Target, the ubiquitin-like domain of DNA damage-inducible protein 1 from Yarrowia lipolytica: MQIFVTTPSENVFGLEVAADMAYEDLLAFVEMEASVPSKDIILSLNGNPIVDTDPKATIGSLGVTDNSMLLLTTKRVAP

Starting antibody Fv, each chain numbered sequentially: VH: QVQLVQSGAEVKKPGASVKVSCKAFGYTFTDYFMHWVRQAPGQGLEWVGWISPKYGRANYAQKFQGRVTMTRDTSISTAYMELSRLRSDDTAVYYCARGRSSNGEFDIWGQGTMVTVSS VL: DIQMTQSPSSVSASVGDRVTIACRASESISDDLNWYQQRPGKAPQLLIYAASSLQSGVPSRFSGSGSGTDFTLTINSLQPEDFATYYCQQNYGSPYTFGGGTKLEIK

Co-folded model of the target and the binder:
Amino acid sequence: MQIFVTTPSENVFGLEVAADMAYEDLLAFVEMEASVPSKDIILSLNGNPIVDTDPKATIGSLGVTDNSMLLLTTKRVAP
Amino acid sequence: QVQLVQSGAEVKKPGASVKVSCKAFGYTFTDYFMHWVRQAPGQGLEWVGWISPKYGRANYAQKFQGRVTMTRDTSISTAYMELSRLRSDDTAVYYCARGRSSNGEFDIWGQGTMVTVSS
Amino acid sequence: DIQMTQSPSSVSASVGDRVTIACRASESISDDLNWYQQRPGKAPQLLIYAASSLQSGVPSRFSGSGSGTDFTLTINSLQPEDFATYYCQQNYGSPYTFGGGTKLEIK
């Protein structure tokens, strides 16, 4: 299925994913595309940040579906 | 038992390519990312990149971009790293290492493959 | 890229000694610091992850501490099998960089 990620700089990129993808694997692919360490990534679905989640949880179980739009925000990188 | 077994040592001339294999045993190959790390003789360790065996996507350190290709064959639980346009400073032991996703925490390592590049 | 600096580059010690190895990152890496042991002719083995957590099967004489930029590996009561090279490595962000190594030799 196809999803889209909006970055803080308002760029949008697409990813081909599967509903059975682990959330940690989605973060790895977002890290690759956005050049943000996966540990600093916060993804929001429908205005709700995905936090305190099992990294092995499937993205389908988190409510991600075909054509979902995710918002990328970052934890501040400590100097 | 969990282990990674790599292909044997290679001797290459400058300008050639090398392809190193890494076969996984004792765990579900597609549940973990495979990373590649090299070590020049008498030197430290250098991360080359990762591949997701499940999805076939790879990410490379900028230094190797354009010269390295990482692939896998899930039917035989094997990852590959190919390095092209070899030069003498590519002489190193090349390790595959298992990591959980893209994080660089390598809990299982292959035995290493020595690649020697000499004229 | 985040540079990792280890010190000392080598240390000579006796069985039973306490040894401390330092690692410094060029920028804050929180606690995303791993330690590896490499015996001669062998692949590295993970000792410590997340700065202070012992990998399964690692003896309790190994300990790690630190956060931010300054990290330490400590070996209490050195054993004959501990003579090896030790590497720190940051996994805060790619490329995952390693320290230059510390060779621990028998005195």

All structures and binding outcomes here are computed predictions, not measurements.

Does heavy-chain F33->R leave binding unchanged?

Prediction: Yes, about unchanged. Phenylalanine rests against target D25 and A28, whereas arginine forms a salt bridge with D25 and a hydrogen bond to the target's E24 backbone. Heavy-chain K54 loses its salt bridge to target D20, so gains and losses may cancel. The starting design remains the baseline, which only an improvement replaces.

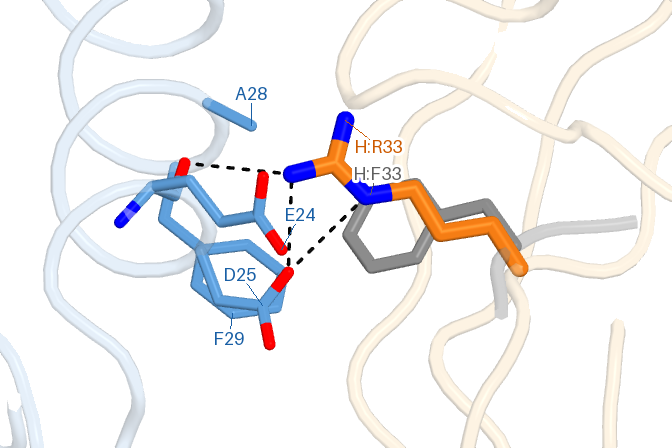
Heavy-chain F33->R, with the old side chain gray, the new one orange, and target E24, D25, A28 and F29 blue. In every panel, a dashed line is a polar contact in that particular model; the text follows the consensus of the predictions, so the two can differ.

How should heavy-chain S52->I + light-chain G93->S rank against the baseline?

Prediction: Far below it. In the baseline, heavy-chain S52 touches target F29 and light-chain G93 grazes target P37. Both replacements add bulk and may crowd the interface, but this design cannot be placed reliably on the target.

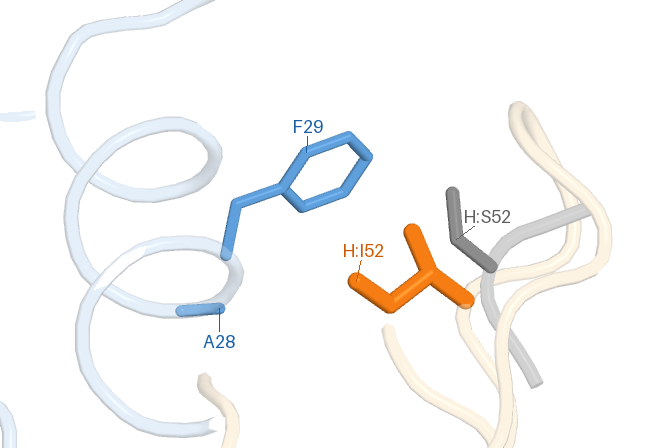
Heavy-chain S52->I with target A28 and F29.

Does light-chain D32->T + N91->D hold the target more firmly than the baseline does?

Prediction: Yes, more firmly. Threonine gives up a salt bridge to target K39 but stays against it, while position 91 goes from a glancing contact to a backbone hydrogen bond with that lysine. Light-chain Y96 gains a hydrogen bond to target E31, and heavy-chain W50 reaches target A28. A better overall fit may outweigh the lost bridge, though neither change can be credited alone. Both enter the baseline.

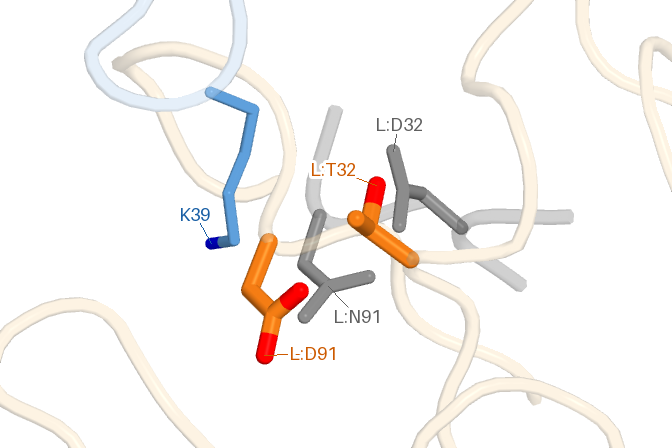
Light-chain D32->T + N91->D with target K39.

With heavy-chain F33->L + R57->N, would the antibody grip more firmly?

Prediction: No, far less firmly. The changes remove a ring lying against target D25, A28 and F29, and the positive charge paired with target E33. Either loss could matter, and the new contacts are too uncertain to read.

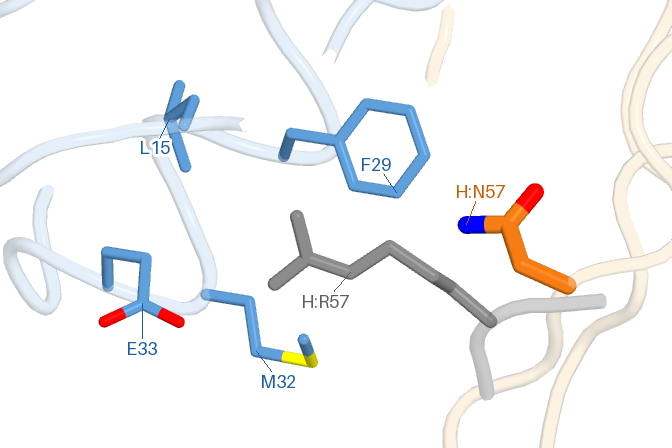
Heavy-chain R57->N with target L15, F29, M32 and E33.

Is heavy-chain R57->M + S102->F a stronger binder, a weaker binder, or no different?

Prediction: Weaker. Methionine touches target F29 and M32 but cannot keep arginine's salt bridge to E33. Phenylalanine spreads over target E24, L27, A28 and S38, without serine's hydrogen bond to D25. Nonpolar contact seems a poor substitute for these polar links.

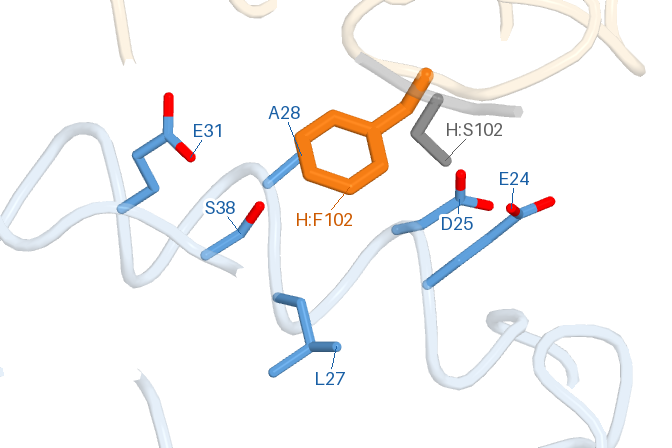
Heavy-chain S102->F with target E24, D25, L27, A28 and S38.

Does heavy-chain N103->R leave binding as it is?

Prediction: No, binding goes down. Asparagine hydrogen-bonds to target E31 and S38. Arginine loses both bonds and brings its positive charge close to target K39, which probably repels it. Light-chain D91 also loses its bond to that lysine.

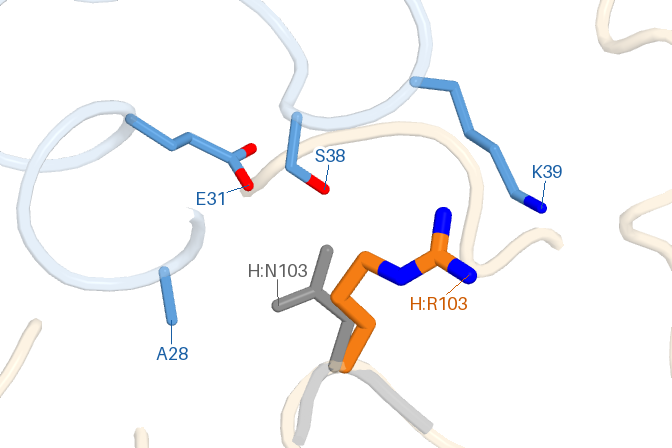
Heavy-chain N103->R with target A28, E31, S38 and K39.

Where does heavy-chain F33->Y rank against the baseline?

Prediction: Below it. Tyrosine gains a hydrogen bond to target D25 but leaves A28 and F29. Heavy-chain S102 loses its own bond to target D25, and heavy-chain K54 its salt bridge to target D20. Accommodating a hydroxyl on a rigid ring may unsettle these neighbours.

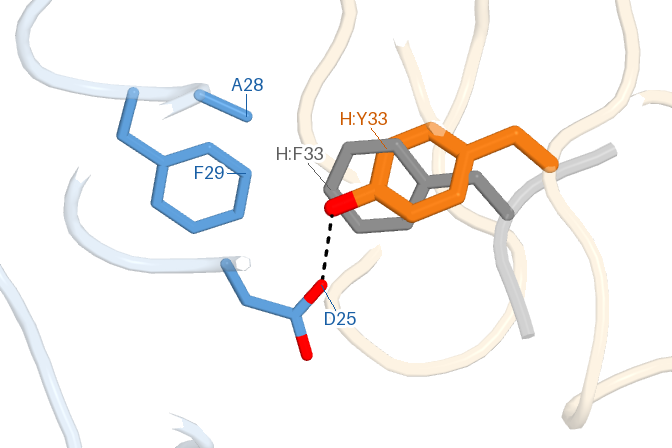
Heavy-chain F33->Y with target D25, A28 and F29.

Is the target held more firmly after heavy-chain Y55->V?

Prediction: Yes, far more firmly. Tyrosine lies against target M21 and F29, while valine keeps F29 and reaches V17. Next door, heavy-chain K54 settles against target A18 and D20 and hydrogen-bonds to the D20 backbone. A compact hydrophobic side chain probably lets this loop sit closer. The change joins the baseline.

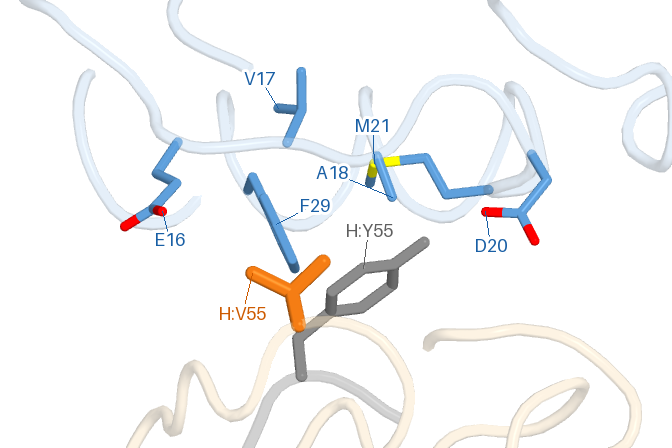
Heavy-chain Y55->V with target V17, A18, D20, M21 and F29.

Would heavy-chain S101->R + S102->F give a firmer hold?

Prediction: No, a much looser one. Heavy-chain S101 only brushes target E24 and K56, and arginine there ends up near the like-charged target K39. Phenylalanine at 102 touches target E24, A28 and S38 but forfeits serine's hydrogen bonds to E24 and D25. Both repulsion and lost bonds may contribute.

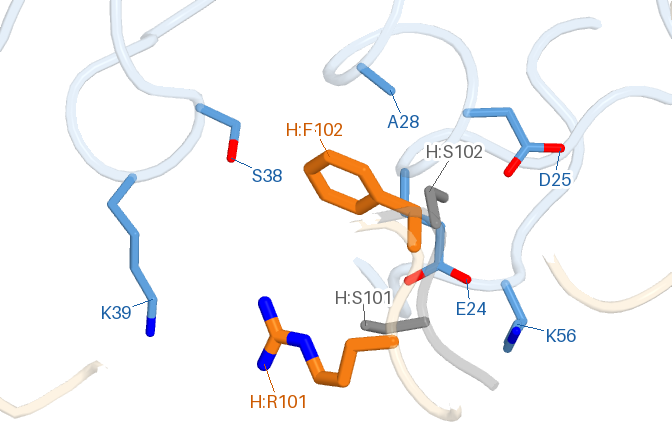
Heavy-chain S101->R + S102->F with target E24, D25, S38, K39 and K56.

Which bin suits heavy-chain N59->F + light-chain Y92->K: stronger, weaker or unchanged?

Prediction: Weaker, by a wide margin. Position 59 touches target M32 either way. Lysine stays against target P37 and replaces tyrosine's hydrogen bond to D40 with a salt bridge, but loses the ring's packing against K39 and D40. Heavy-chain S102 and N103 also lose bonds to target E24 and E31, respectively. The new charge pairing apparently cannot compensate.

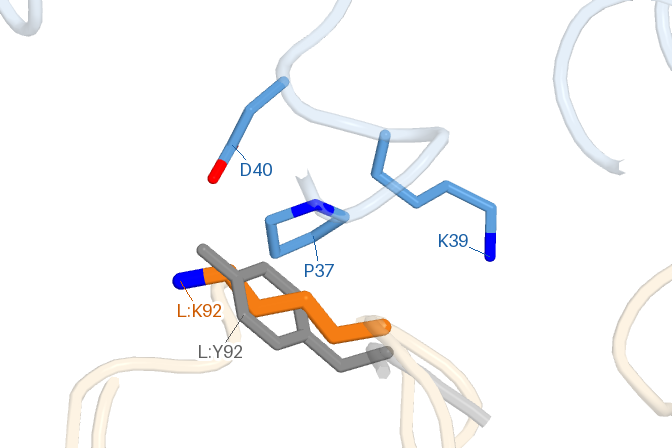
Light-chain Y92->K with target P37, K39 and D40.

Is binding unchanged by heavy-chain F33->I + V55->M?

Prediction: No, it goes down. Isoleucine keeps contact with target D25 but not A28 or F29. Methionine adds target E16 and A18 to valine's contacts, while heavy-chain K54 loses target A18 and its bond to the D20 backbone. The missing ring, the longer side chain at 55, or both could be responsible.

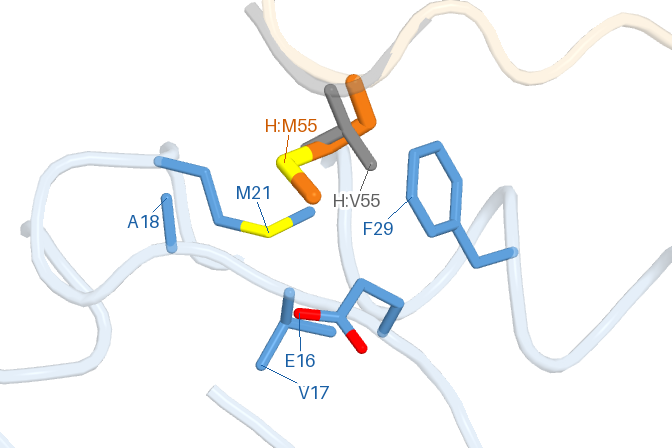
Heavy-chain V55->M with target E16, V17, A18, M21 and F29.

How does heavy-chain K54->Y + S102->H compare with the baseline?

Prediction: It ranks far below. The lysine forms a salt bridge with target D20, and the serine hydrogen-bonds to target E24 and D25. Rings may disrupt both anchors, but no dependable bound arrangement emerges to show how.

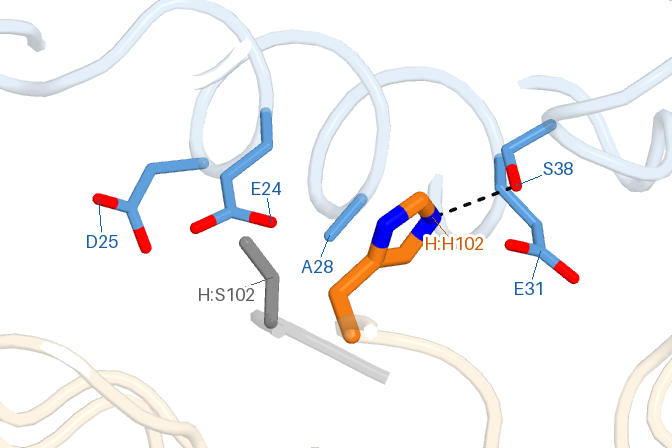
Heavy-chain S102->H with target E24, D25, A28, E31 and S38.

Does heavy-chain K54->Y + R57->K leave the target more firmly bound?

Prediction: No, much less firmly. Lysine at 57 preserves the salt bridge to target E33. Tyrosine at 54 still touches target A18 and D20, but without the salt bridge or backbone hydrogen bond. This points toward position 54, although neither change is tested alone.

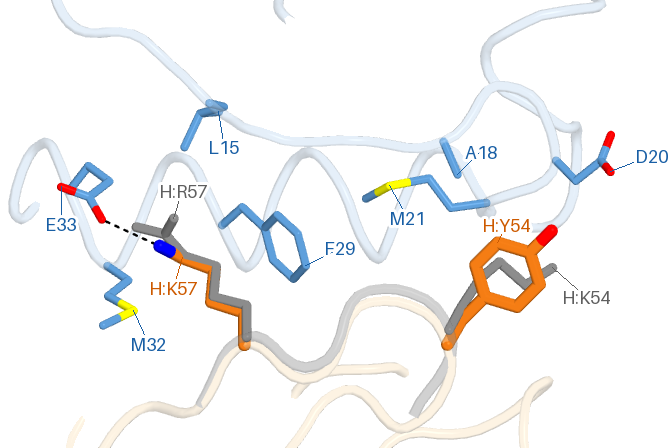
Heavy-chain K54->Y + R57->K with target A18, D20, F29, M32 and E33.

Would heavy-chain F33->Y tighten the hold now that the baseline carries heavy-chain V55?

Prediction: No, it loosens it greatly. Phenylalanine still sits against target D25, A28 and F29 in the baseline, while the tyrosine design has no trustworthy placement. The hydroxyl is unfavorable in both backgrounds, though here contacts cannot say why.

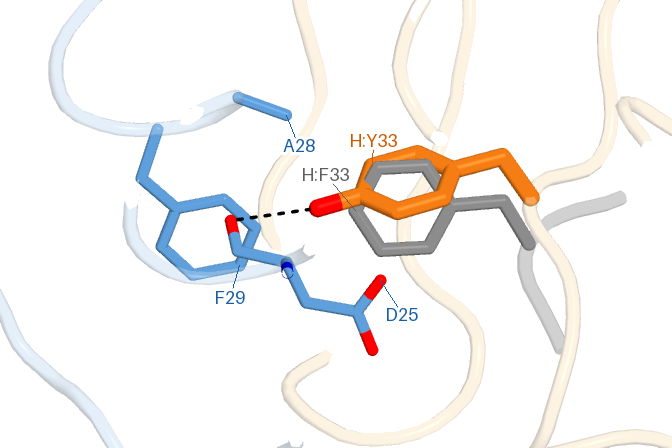
Heavy-chain F33->Y beside target D25, A28 and F29.

Does heavy-chain K54->R + S102->F count as stronger, weaker or the same?

Prediction: Much weaker. Arginine keeps the positive charge but pairs with target D25, leaving lysine's site at target A18, D20 and M21. Phenylalanine again exchanges serine's hydrogen bonds for packing. Where the charge sits may matter, but the paired changes obscure the cause.

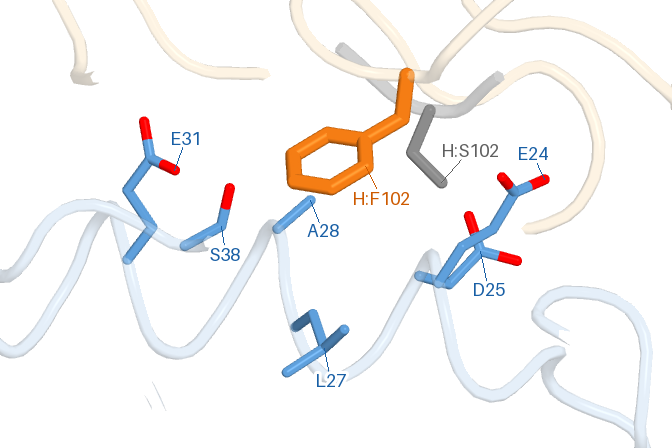
Heavy-chain S102->F beside target E24, D25, L27, A28 and S38.

Does binding stay the same with heavy-chain S102->K?

Prediction: No, it drops sharply. Lysine touches target E24 but forms no salt bridge, and serine's hydrogen bonds to target E24 and D25 disappear. Heavy-chain N103 also loses its bond to target E31. This single change suggests that the acidic patch prefers a small, well-placed hydroxyl to a long, positive side chain.

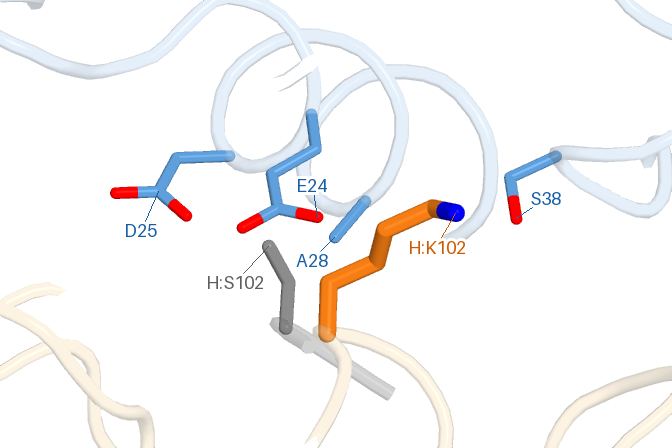
Heavy-chain S102->K with target E24, D25, A28 and S38.

Where should heavy-chain F106->S + light-chain Y92->R stand relative to the baseline?

Prediction: Far below it. The tyrosine lies across target P37, K39 and D40 and hydrogen-bonds to D40. The phenylalanine makes no consistent target contact but may support its own loop. The new complex is too uncertain to reveal which loss matters.

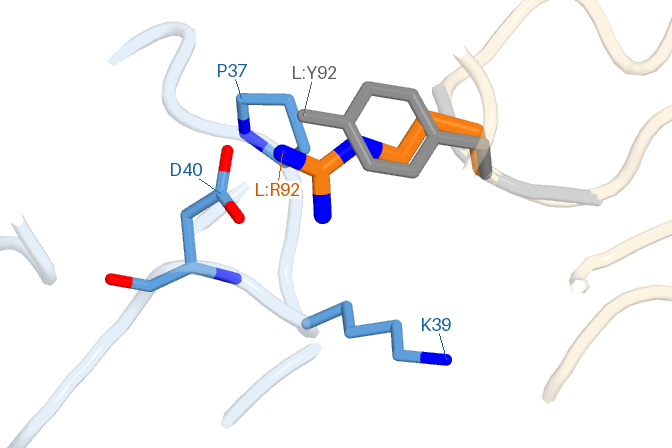
Light-chain Y92->R, laid onto the baseline's pose, with target P37, K39 and D40.

The best design carries light-chain D32->T + N91->D and heavy-chain Y55->V, and is predicted to bind far better than the start, with a confidently modelled interface.

Its sequence: VH: QVQLVQSGAEVKKPGASVKVSCKAFGYTFTDYFMHWVRQAPGQGLEWVGWISPKVGRANYAQKFQGRVTMTRDTSISTAYMELSRLRSDDTAVYYCARGRSSNGEFDIWGQGTMVTVSS VL: DIQMTQSPSSVSASVGDRVTIACRASESISDTLNWYQQRPGKAPQLLIYAASSLQSGVPSRFSGSGSGTDFTLTINSLQPEDFATYYCQQDYGSPYTFGGGTKLEIK

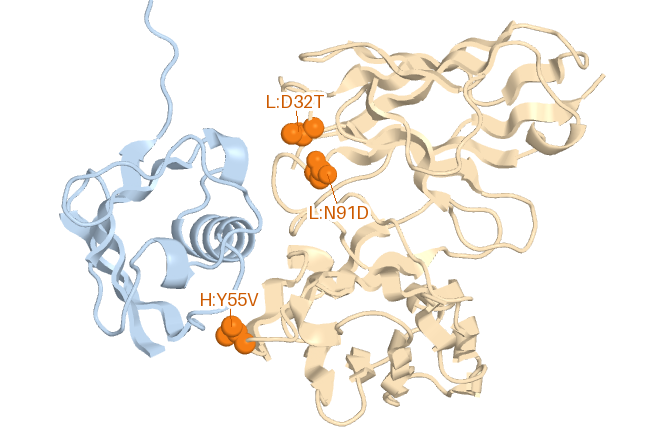
The final complex, with the target pale blue, the antibody pale orange, and side chains that differ from the start as orange spheres.

The predictions favor a snug, mostly hydrophobic centre around target A28 and F29, made of heavy-chain F33 and W50, a small S52 and a compact V55. They favor positive charges on either side, with heavy-chain K54 meeting target D20 and heavy-chain R57 meeting target E33. Small polar residues suit the third heavy-chain loop, where S102 bonds to target E24 and D25, and N103 to target E31 and S38. On the light chain, the favored arrangement has T32 and D91 together near target K39, an aromatic Y92 across target P37, K39 and D40, and S94 and Y96 bonding to target E31.

The single changes argue against tyrosine at heavy-chain 33 or 55, lysine at 102 and arginine at 103, although arginine is tolerated at 33. Less directly, the paired changes argue against rings at heavy-chain 102, removing the charge at 57, and replacing heavy-chain K54 or light-chain Y92. Overall, the predictions favor close fit and preserved hydrogen bonds over added bulk or extra positive charge.